Nanobody changes against an Acidobacteriota DUF6916 protein

Target, a DUF6916 domain-containing protein (possibly one domain of it): MLDTLNYEELAAQVNTKFLVTEMADPFELELIEATERRITPSQEVFSLIFLGPKDLLLPQRMYQLAHARLGDGVLFLVPIEHSETGVKYEAAFNRLINPADFKRD

Starting binder, a 120-residue nanobody: QVQLQESGGGSVQAGGSLRLSCVASGSISGIYLMDWYRQAPGKQRELVAGIFDSGRTRYGDFVKGRFTISRDNAKNTVYLQMDSLKPEDTAVYYCAALKFLSGTSYEKYWGHGTQVTVSS

This is the structural model for those sequences.
């Protein structure tokens, strides 16, 4: 599932295409960035930045995505920038870390 | 090339049931997702149901538990069981396949469609 893959697996696919599969014509998104991961004692935080076509804006919501290598999953996409090169979308990840794992001797 | 052949359409009264079939043939290796779409006159095609190579399923919001997608891998066939049919379900139903190629390239294939007519 895309939403449960680790950061390393996702970051390895920067510059590859993901498909929004909810439409009759697949809508292409390119993963252009996995932001620098921030790890605290309680959280792992990072974002995936996608670039889509400039001529169609996806409204903010959950989308069913598919990737040839990573498989499928649902991600919440937020449009964050509209420019001449396209529309950028953010999928933010905020994952809780088990405190028991942090407090080892 | 992938060929998709739908069958099982027809006329039924409201409240009735139909089962659609879609047989995939040709170069079917790499098919990742099989979907059913429908299109009523004057409307856009809309997703009805889909099944991924993993077996995970998905449905359009209007389905509300009335339809069930399933697959027989031995026959390369996907089924759509449609129960509690309403006149609003009247449409041409299309089978579609999404096939990944090498890298991140893909192809999408469509069947010719099968008519479903639900009379009140």
């Amino acid at each position: 599932m895309l939403d449960t893959l680790n950061y390393e697996e996702l970051a390895a696919q920067v510059n590859t295409k993901f498909l929004v599969t909810e439409m009759a014509d697949p809508f292409e998104l390119e993963l252009i960035e996995a932001t620098e991961r921030r790890i605290t004692p309680s959280q792992e935080v990072f974002s995936l930045i996608f670039l889509g076509p400039k001529d169609l804006l996806l409204p903010q919501r959950m989308y069913q995505l598919a990737h040839a290598r990573l498989g499928d999953g649902v991600l919440f996409l937020v449009p964050i920038e509209h420019s001449e090169t396209g529309v950028k979308y953010e999928a933010a990840f905020n994952r809780l870390i088990n405190p028991a794992d942090f407090k080892r001797d | 090339q992938v060929q998709l052949q739908e069958s099982g359409g027809g006329s039924v009264q409201a409240g009735g049931s139909l089962r659609l079939s879609c047989v995939a043939s040709g170069s079917i290796s790499g098919i990742y997702l099989m979907d059913w779409y429908r299109q009523a006159p004057g409307k856009q095609r809309e997703l009805v149901a889909g099944i991924f190579d993993s077996g995970r399923t998905r449905y359009g919001d209007f389905v509300k538990g009335r339809f069930t997608i399933s697959r027989d891998n031995a026959k390369n066939t996907v089924y759509l069981q449609m129960d509690s049919l309403k006149p609003e379900d009247t449409a041409v139903y299309y089978c579609a396949a999404l096939k990944f190629l090498s890298g991140t390239s893909y192809e999408k294939y469509w069947g010719h469609g099968t008519q479903v007519t639900v009379s009140s």

The site includes target strand residues N15–K17, L19, Q64–A66 and D72–V74, along with M1 and loop residues T21–A24, P26 and H67–R69. Numbering runs sequentially along each chain, without an antibody scheme. All structures and outcomes here are computed, not measured. Each mutant is built on and compared with the parent, the best design up to that point.

Incorporating L33Y is predicted to reduce affinity sharply. In the parent, L33 in the binder's CDR1 rests against target T21. The mutant cannot be placed reliably on the target, so there are no new contacts to inspect. A tyrosine ring may be too large for this spot.

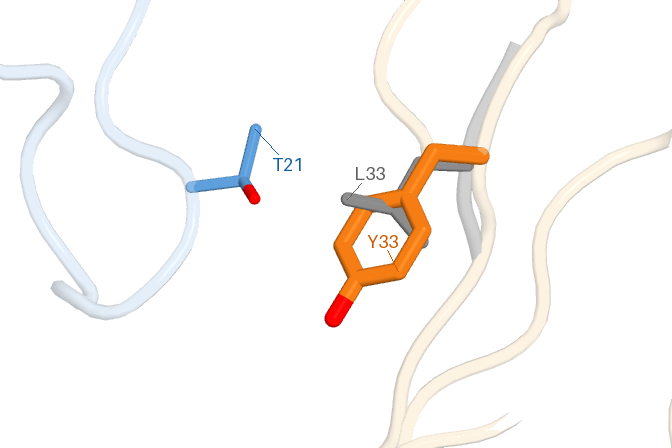
L33Y beside target T21, with the old side chain gray, the new one orange and the target blue. Here and below, any dashes link polar atoms that lie close in one sampled model; the discussion ignores those that don't recur across predictions.

Where R58L/L98I is made, modelled affinity slips. R58 in CDR2 hydrogen bonds to target T21, including its backbone, whereas leucine has no polar group and lies against target Q64. In CDR3, L98 sits on target L19, which isoleucine only grazes. Either loss could be responsible, and a new bond from binder R56 to Q64 does not compensate.

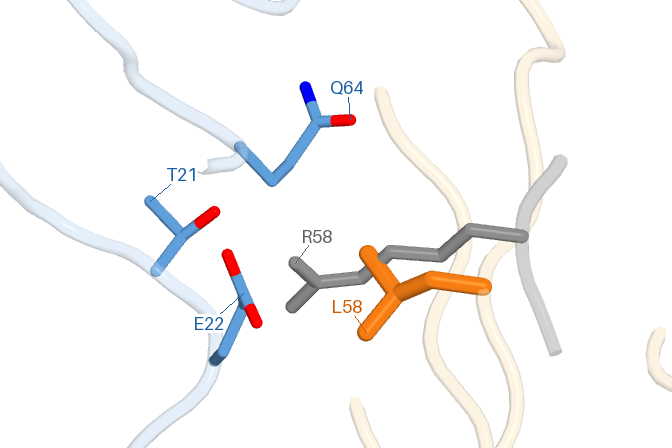
R58L with target T21, E22 and Q64.

Think of F52P/S54E as a major downgrade to predicted binding. F52 in CDR2 lies against target D72, while binder S54 has no stable contact. No trustworthy complex emerges for the mutant. Proline removes the ring and constrains the backbone, and glutamate may bring a negative charge near D72, but the two effects cannot be separated.

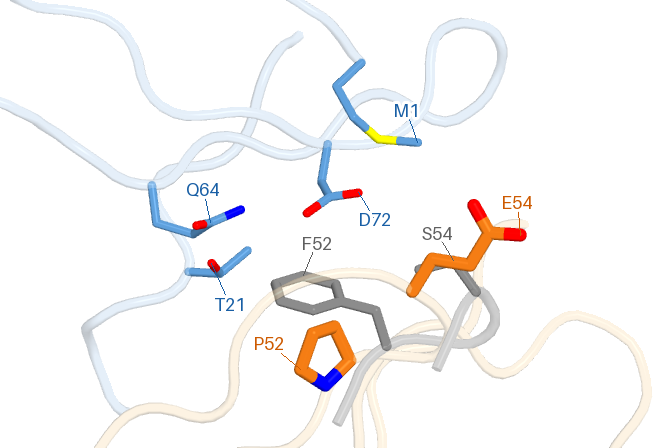
F52P/S54E with target M1, T21, Q64 and D72.

Under Y32L, predicted binding improves, and this mutant becomes the parent. Y32 in CDR1 contacts target A66 and G71 and hydrogen bonds to D72. Leucine keeps the contact with A66 and G71 but gives up D72. Elsewhere, binder S54 now bonds to D72, R56 bonds to Q64, and K108 meets A24. The smaller residue may let CDR2 settle closer to the target.

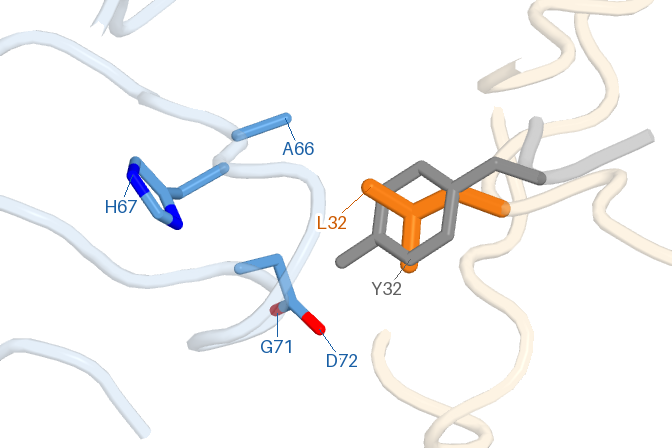
Y32L with target A66, H67, G71 and D72.

In the computational screen, G103P strengthens predicted binding, so it joins Y32L in the parent. G103 in CDR3 only brushes target A68. Proline nestles against target T16 and R69, and its backbone hydrogen bonds to that of K17, although binder K108 loses a bond to the M23 backbone. The rigid ring probably holds the loop in a shape suited to the target strand.

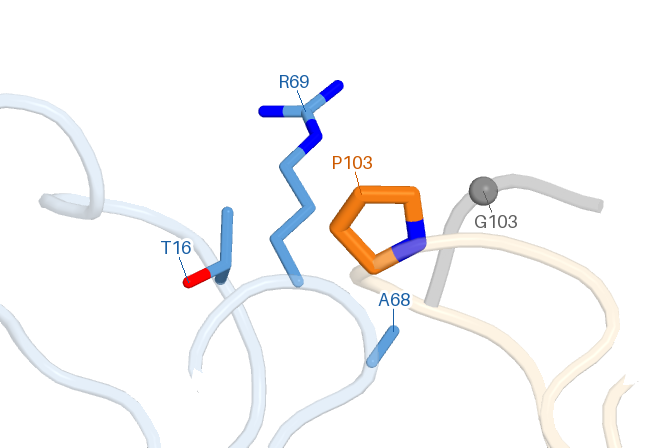
G103P with target T16, A68 and R69.

Against this parent, F100Y/P103I comes out worse in the prediction. Tyrosine keeps the contacts that F100 in CDR3 makes with target L19 and A66–A68, and adds hydrogen bonds to the A66 and H67 backbone. Isoleucine at 103 keeps R69 but loses T16 and the backbone pairing with K17. That loss may outweigh the added bonds, though neither change is tested alone.

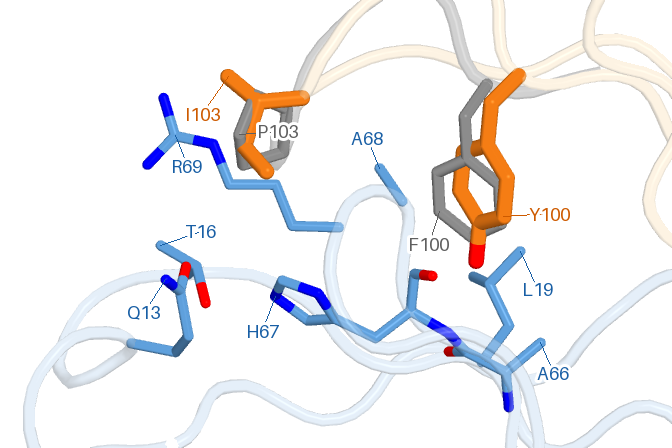
F100Y/P103I with target Q13, T16, L19, A66, H67, A68 and R69.

Incorporating I28T is not expected to alter affinity appreciably. Neither side chain at this CDR1 position has a lasting contact with the target, which probably explains the tolerance. Binder P103 picks up target A68 with no clear benefit, and the parent keeps I28.

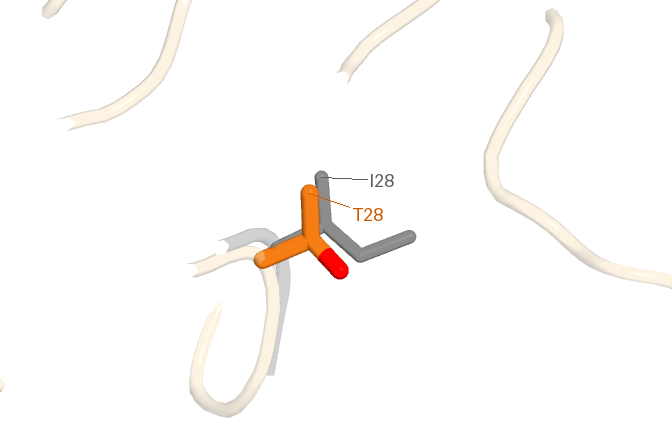
I28T, with no target residue close enough to be drawn.

Where L33T/P103W is made, computed affinity falls steeply. Threonine at 33 no longer holds target T21, and tryptophan at 103 keeps R69 while losing T16 and K17. Binder Y37, in the framework, also loses its bond to the A24 backbone. With both loops disturbed, new contacts from binder R56 to G73 and K108 to M23 appear insufficient.

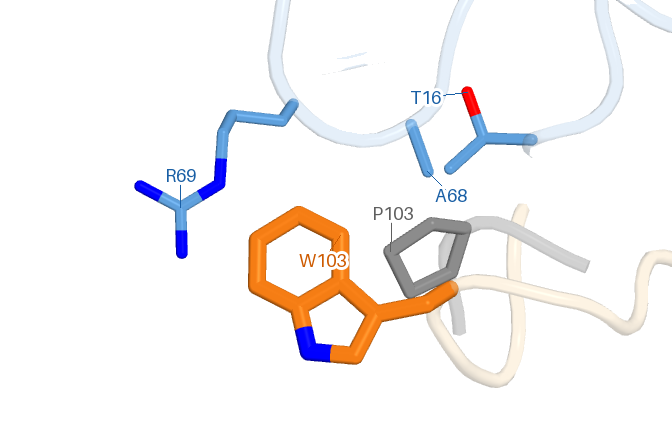
P103W with target T16, A68 and R69.

Think of L33I as a downgrade to predicted binding. Isoleucine still touches target T21, yet the bonds from binder Y37 to the A24 backbone and from R56 to Q64 disappear. Since the two side chains are the same size, shape is the likely issue: branching next to the backbone may shift how the nanobody sits.

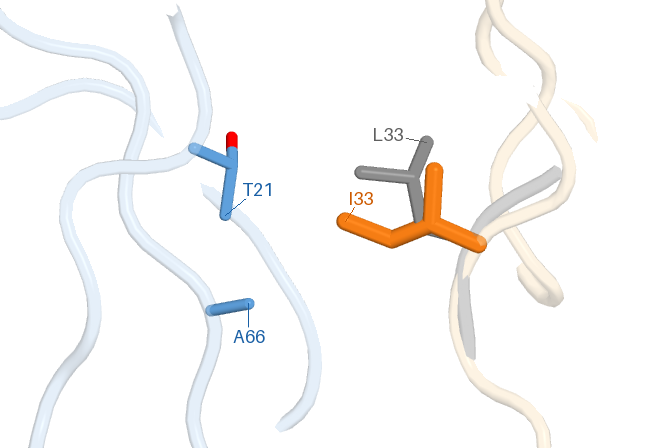
L33I with target T21 and A66.

Under S54T, modelled binding is impaired. S54 hydrogen bonds to target D72, while threonine makes only glancing contact despite also having a hydroxyl. Binder D53 now comes close to D72 as well. The extra methyl may misalign the loop, trading a hydrogen bond for repulsion between acidic side chains.

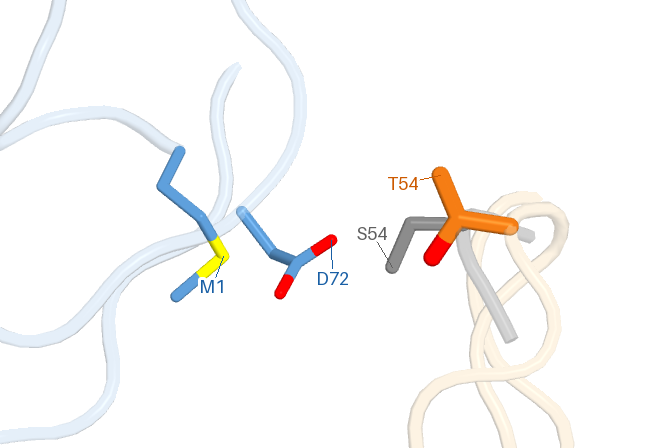
S54T with target M1 and D72.

In the screen, L33S is predicted to weaken binding. Serine loses hold of target T21, and binder Y37, R56 and R58 lose bonds to A24, Q64 and T21 respectively, although Y106 gains contact with K17. With larger, smaller and differently branched replacements all faring worse, leucine seems to provide a fit that supports the surrounding polar contacts.

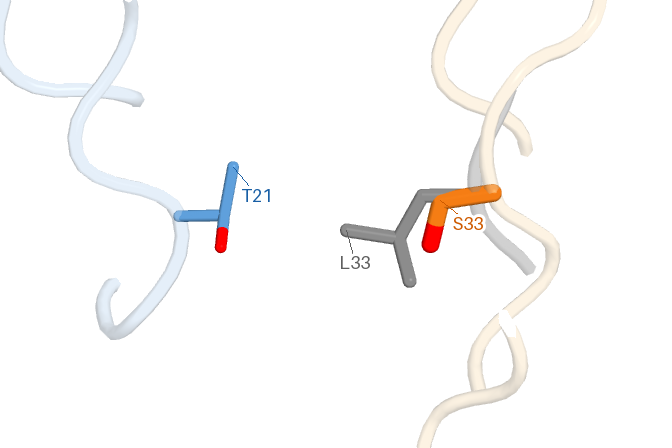
L33S with target T21.

Relative to the parent, T104L/Y106I is computed to bind far worse. In the parent's CDR3, T104 makes a backbone hydrogen bond with target K17, and Y106 spans L19, P26 and E28, bonding to E28. The mutant has no dependable bound arrangement. Replacing these hydroxyl-bearing residues with aliphatic ones may unseat the loop, but the share of each is unknown.

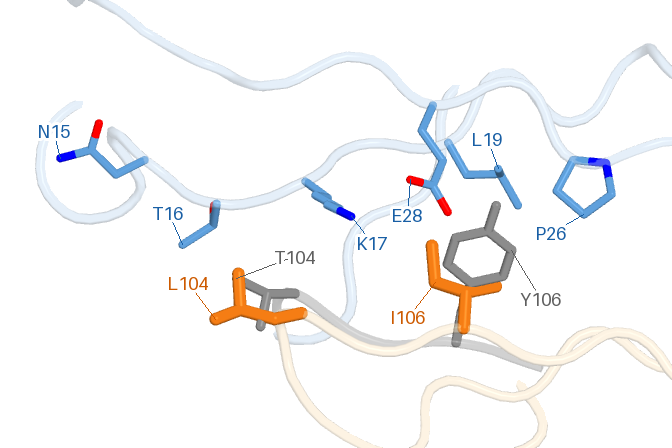
T104L/Y106I with target N15, T16, K17, L19, P26 and E28.

Incorporating F100V is predicted to reduce affinity greatly. Of the target residues under F100, valine keeps A68 and loses L19, A66 and H67. Binder Y106 leaves P26 for K17 and the A68 backbone, P103 loses R69, and Y37 loses its bond to A24. CDR3 evidently rearranges, but the contacts do not reveal which part is costly.

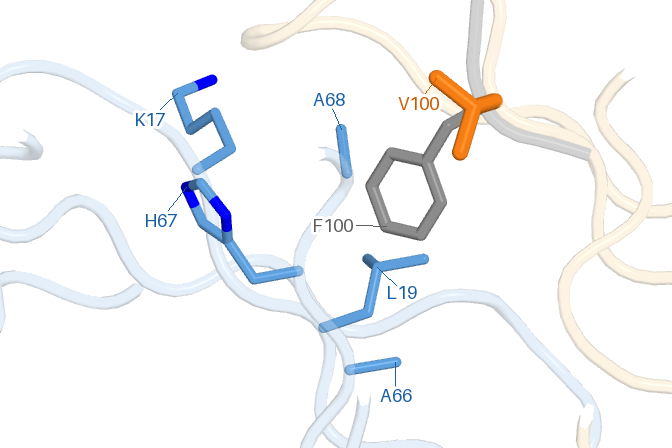
F100V with target K17, L19, A66, H67 and A68.

Where K108I is made, predicted affinity drops. K108 in CDR3 lies along target P26 and hydrogen bonds to the backbone of A24. Isoleucine keeps the nonpolar contact but cannot make the bond, suggesting that this loop suits a long side chain with a hydrogen-bond donor at its tip.

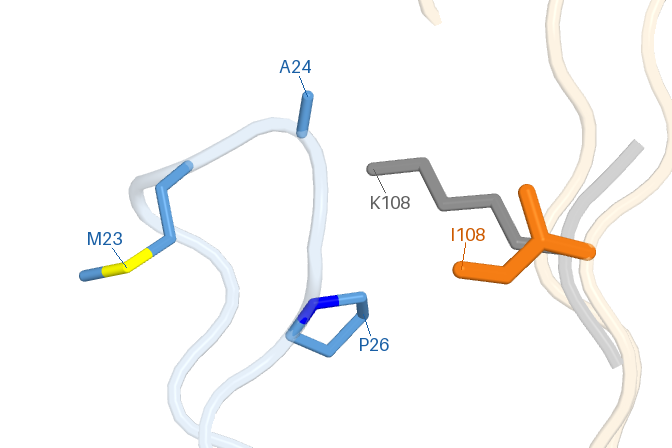
K108I with target M23, A24 and P26.

Think of Y106A as a large downgrade to computed binding. Alanine scarcely reaches target L19 and leaves P26 and E28 behind. Binder P103 also loses R69 and Y37 its bond to A24, though K108 gains one to the M23 backbone. The tyrosine probably both covers target surface and braces CDR3.

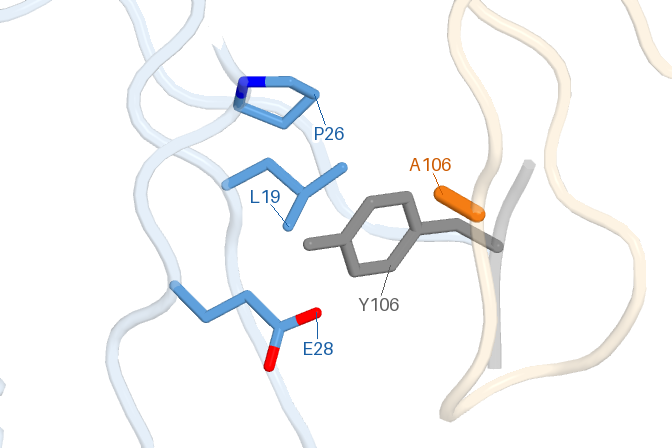
Y106A with target L19, P26 and E28.

Under T104S, predicted binding is weaker. The backbone bond with target K17 survives and binder Y106 gains contact with K17, but neighboring P103 comes away from T16. The methyl group of threonine may help keep this stretch of CDR3 positioned on the strand.

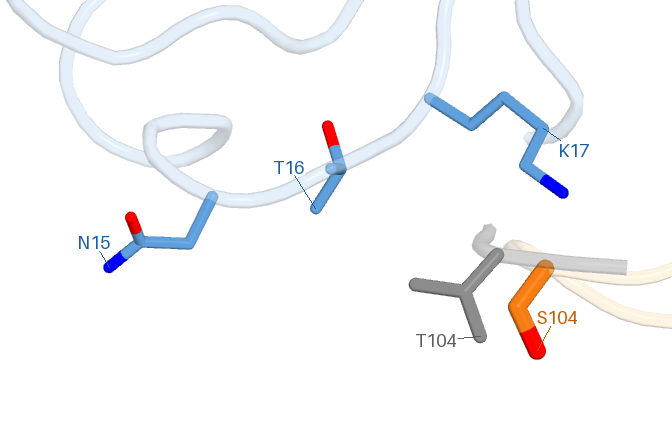
T104S with target N15, T16 and K17.

In the screen, P103Y lowers predicted affinity. Tyrosine lies against target A68 and R69 and hydrogen bonds to R69, but gives up T16 and the backbone pairing with K17. Isoleucine and tryptophan show the same losses, so proline's value probably lies in the backbone geometry it imposes.

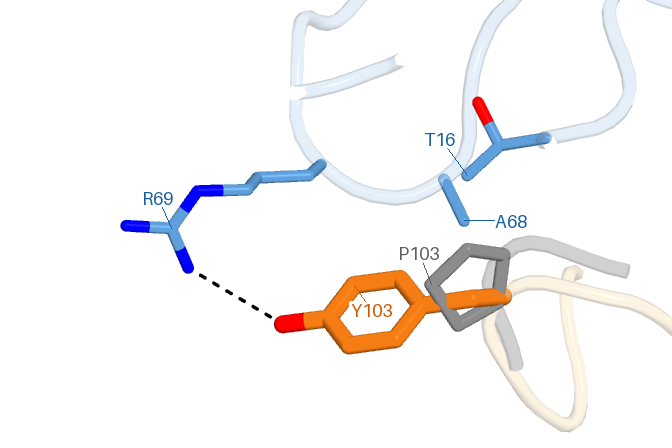
P103Y with target T16, A68 and R69.

Set against the parent, R58Q/F100A is predicted to bind better, and both changes are kept. Glutamine preserves the hydrogen bonds of R58 to target T21, which leucine could not, and still touches Q64 without bonding to it. Alanine at 100 retains only A68. Binder F52 gains T21, R56 gains G73 and P103 gains A68, while Y106 leaves P26 and E28 and sits on K17, L19 and A68. Neither change can be credited alone. F100V causes a similar shift with a much poorer outcome, and the contacts do not explain the difference.

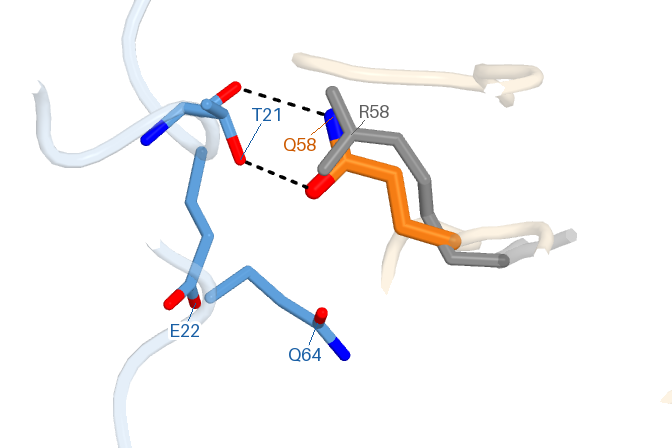
R58Q with target T21, E22 and Q64.

The best design overall is Y32L/R58Q/F100A/G103P, which has a confidently modelled interface and is predicted to bind far better than the starting nanobody.

Final sequence: QVQLQESGGGSVQAGGSLRLSCVASGSISGILLMDWYRQAPGKQRELVAGIFDSGRTQYGDFVKGRFTISRDNAKNTVYLQMDSLKPEDTAVYYCAALKALSPTSYEKYWGHGTQVTVSS

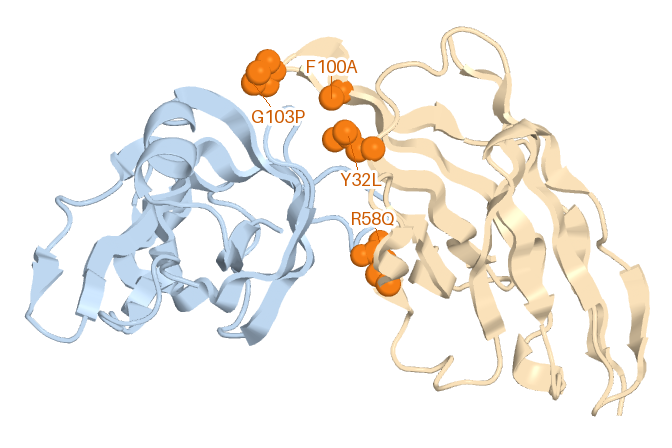
The final complex, with the target pale blue, the binder pale orange and the changed side chains as orange spheres.

Along the target's T16–L19 strand and around A68 and R69, the predictions favor a CDR3 with rigid proline at 103, threonine at 104 and a large tyrosine at 106, whose bond to E28 appears dispensable. Position 100 accepts phenylalanine, or alanine in company with Q58, but fares badly with valine.

At target T21 they favor leucine at binder 33 and a side chain able to hydrogen bond at 58. Target D72 is served by a small serine at binder 54, a salt bridge from R56 and contact with F52, and leucine is preferred to tyrosine at nearby 32. The target's M23–P26 loop suits backbone hydrogen bonds from Y37 and K108, with framework W110 against A24.

The models argue against altering the size or branching of L33, placing bulky residues at 103, shrinking 104 or 106, removing the donor at 108, and bringing acidic groups near D72. An added hydrogen bond does not guarantee better predicted binding, and the favored changes seem to work largely through how the loops sit on the target.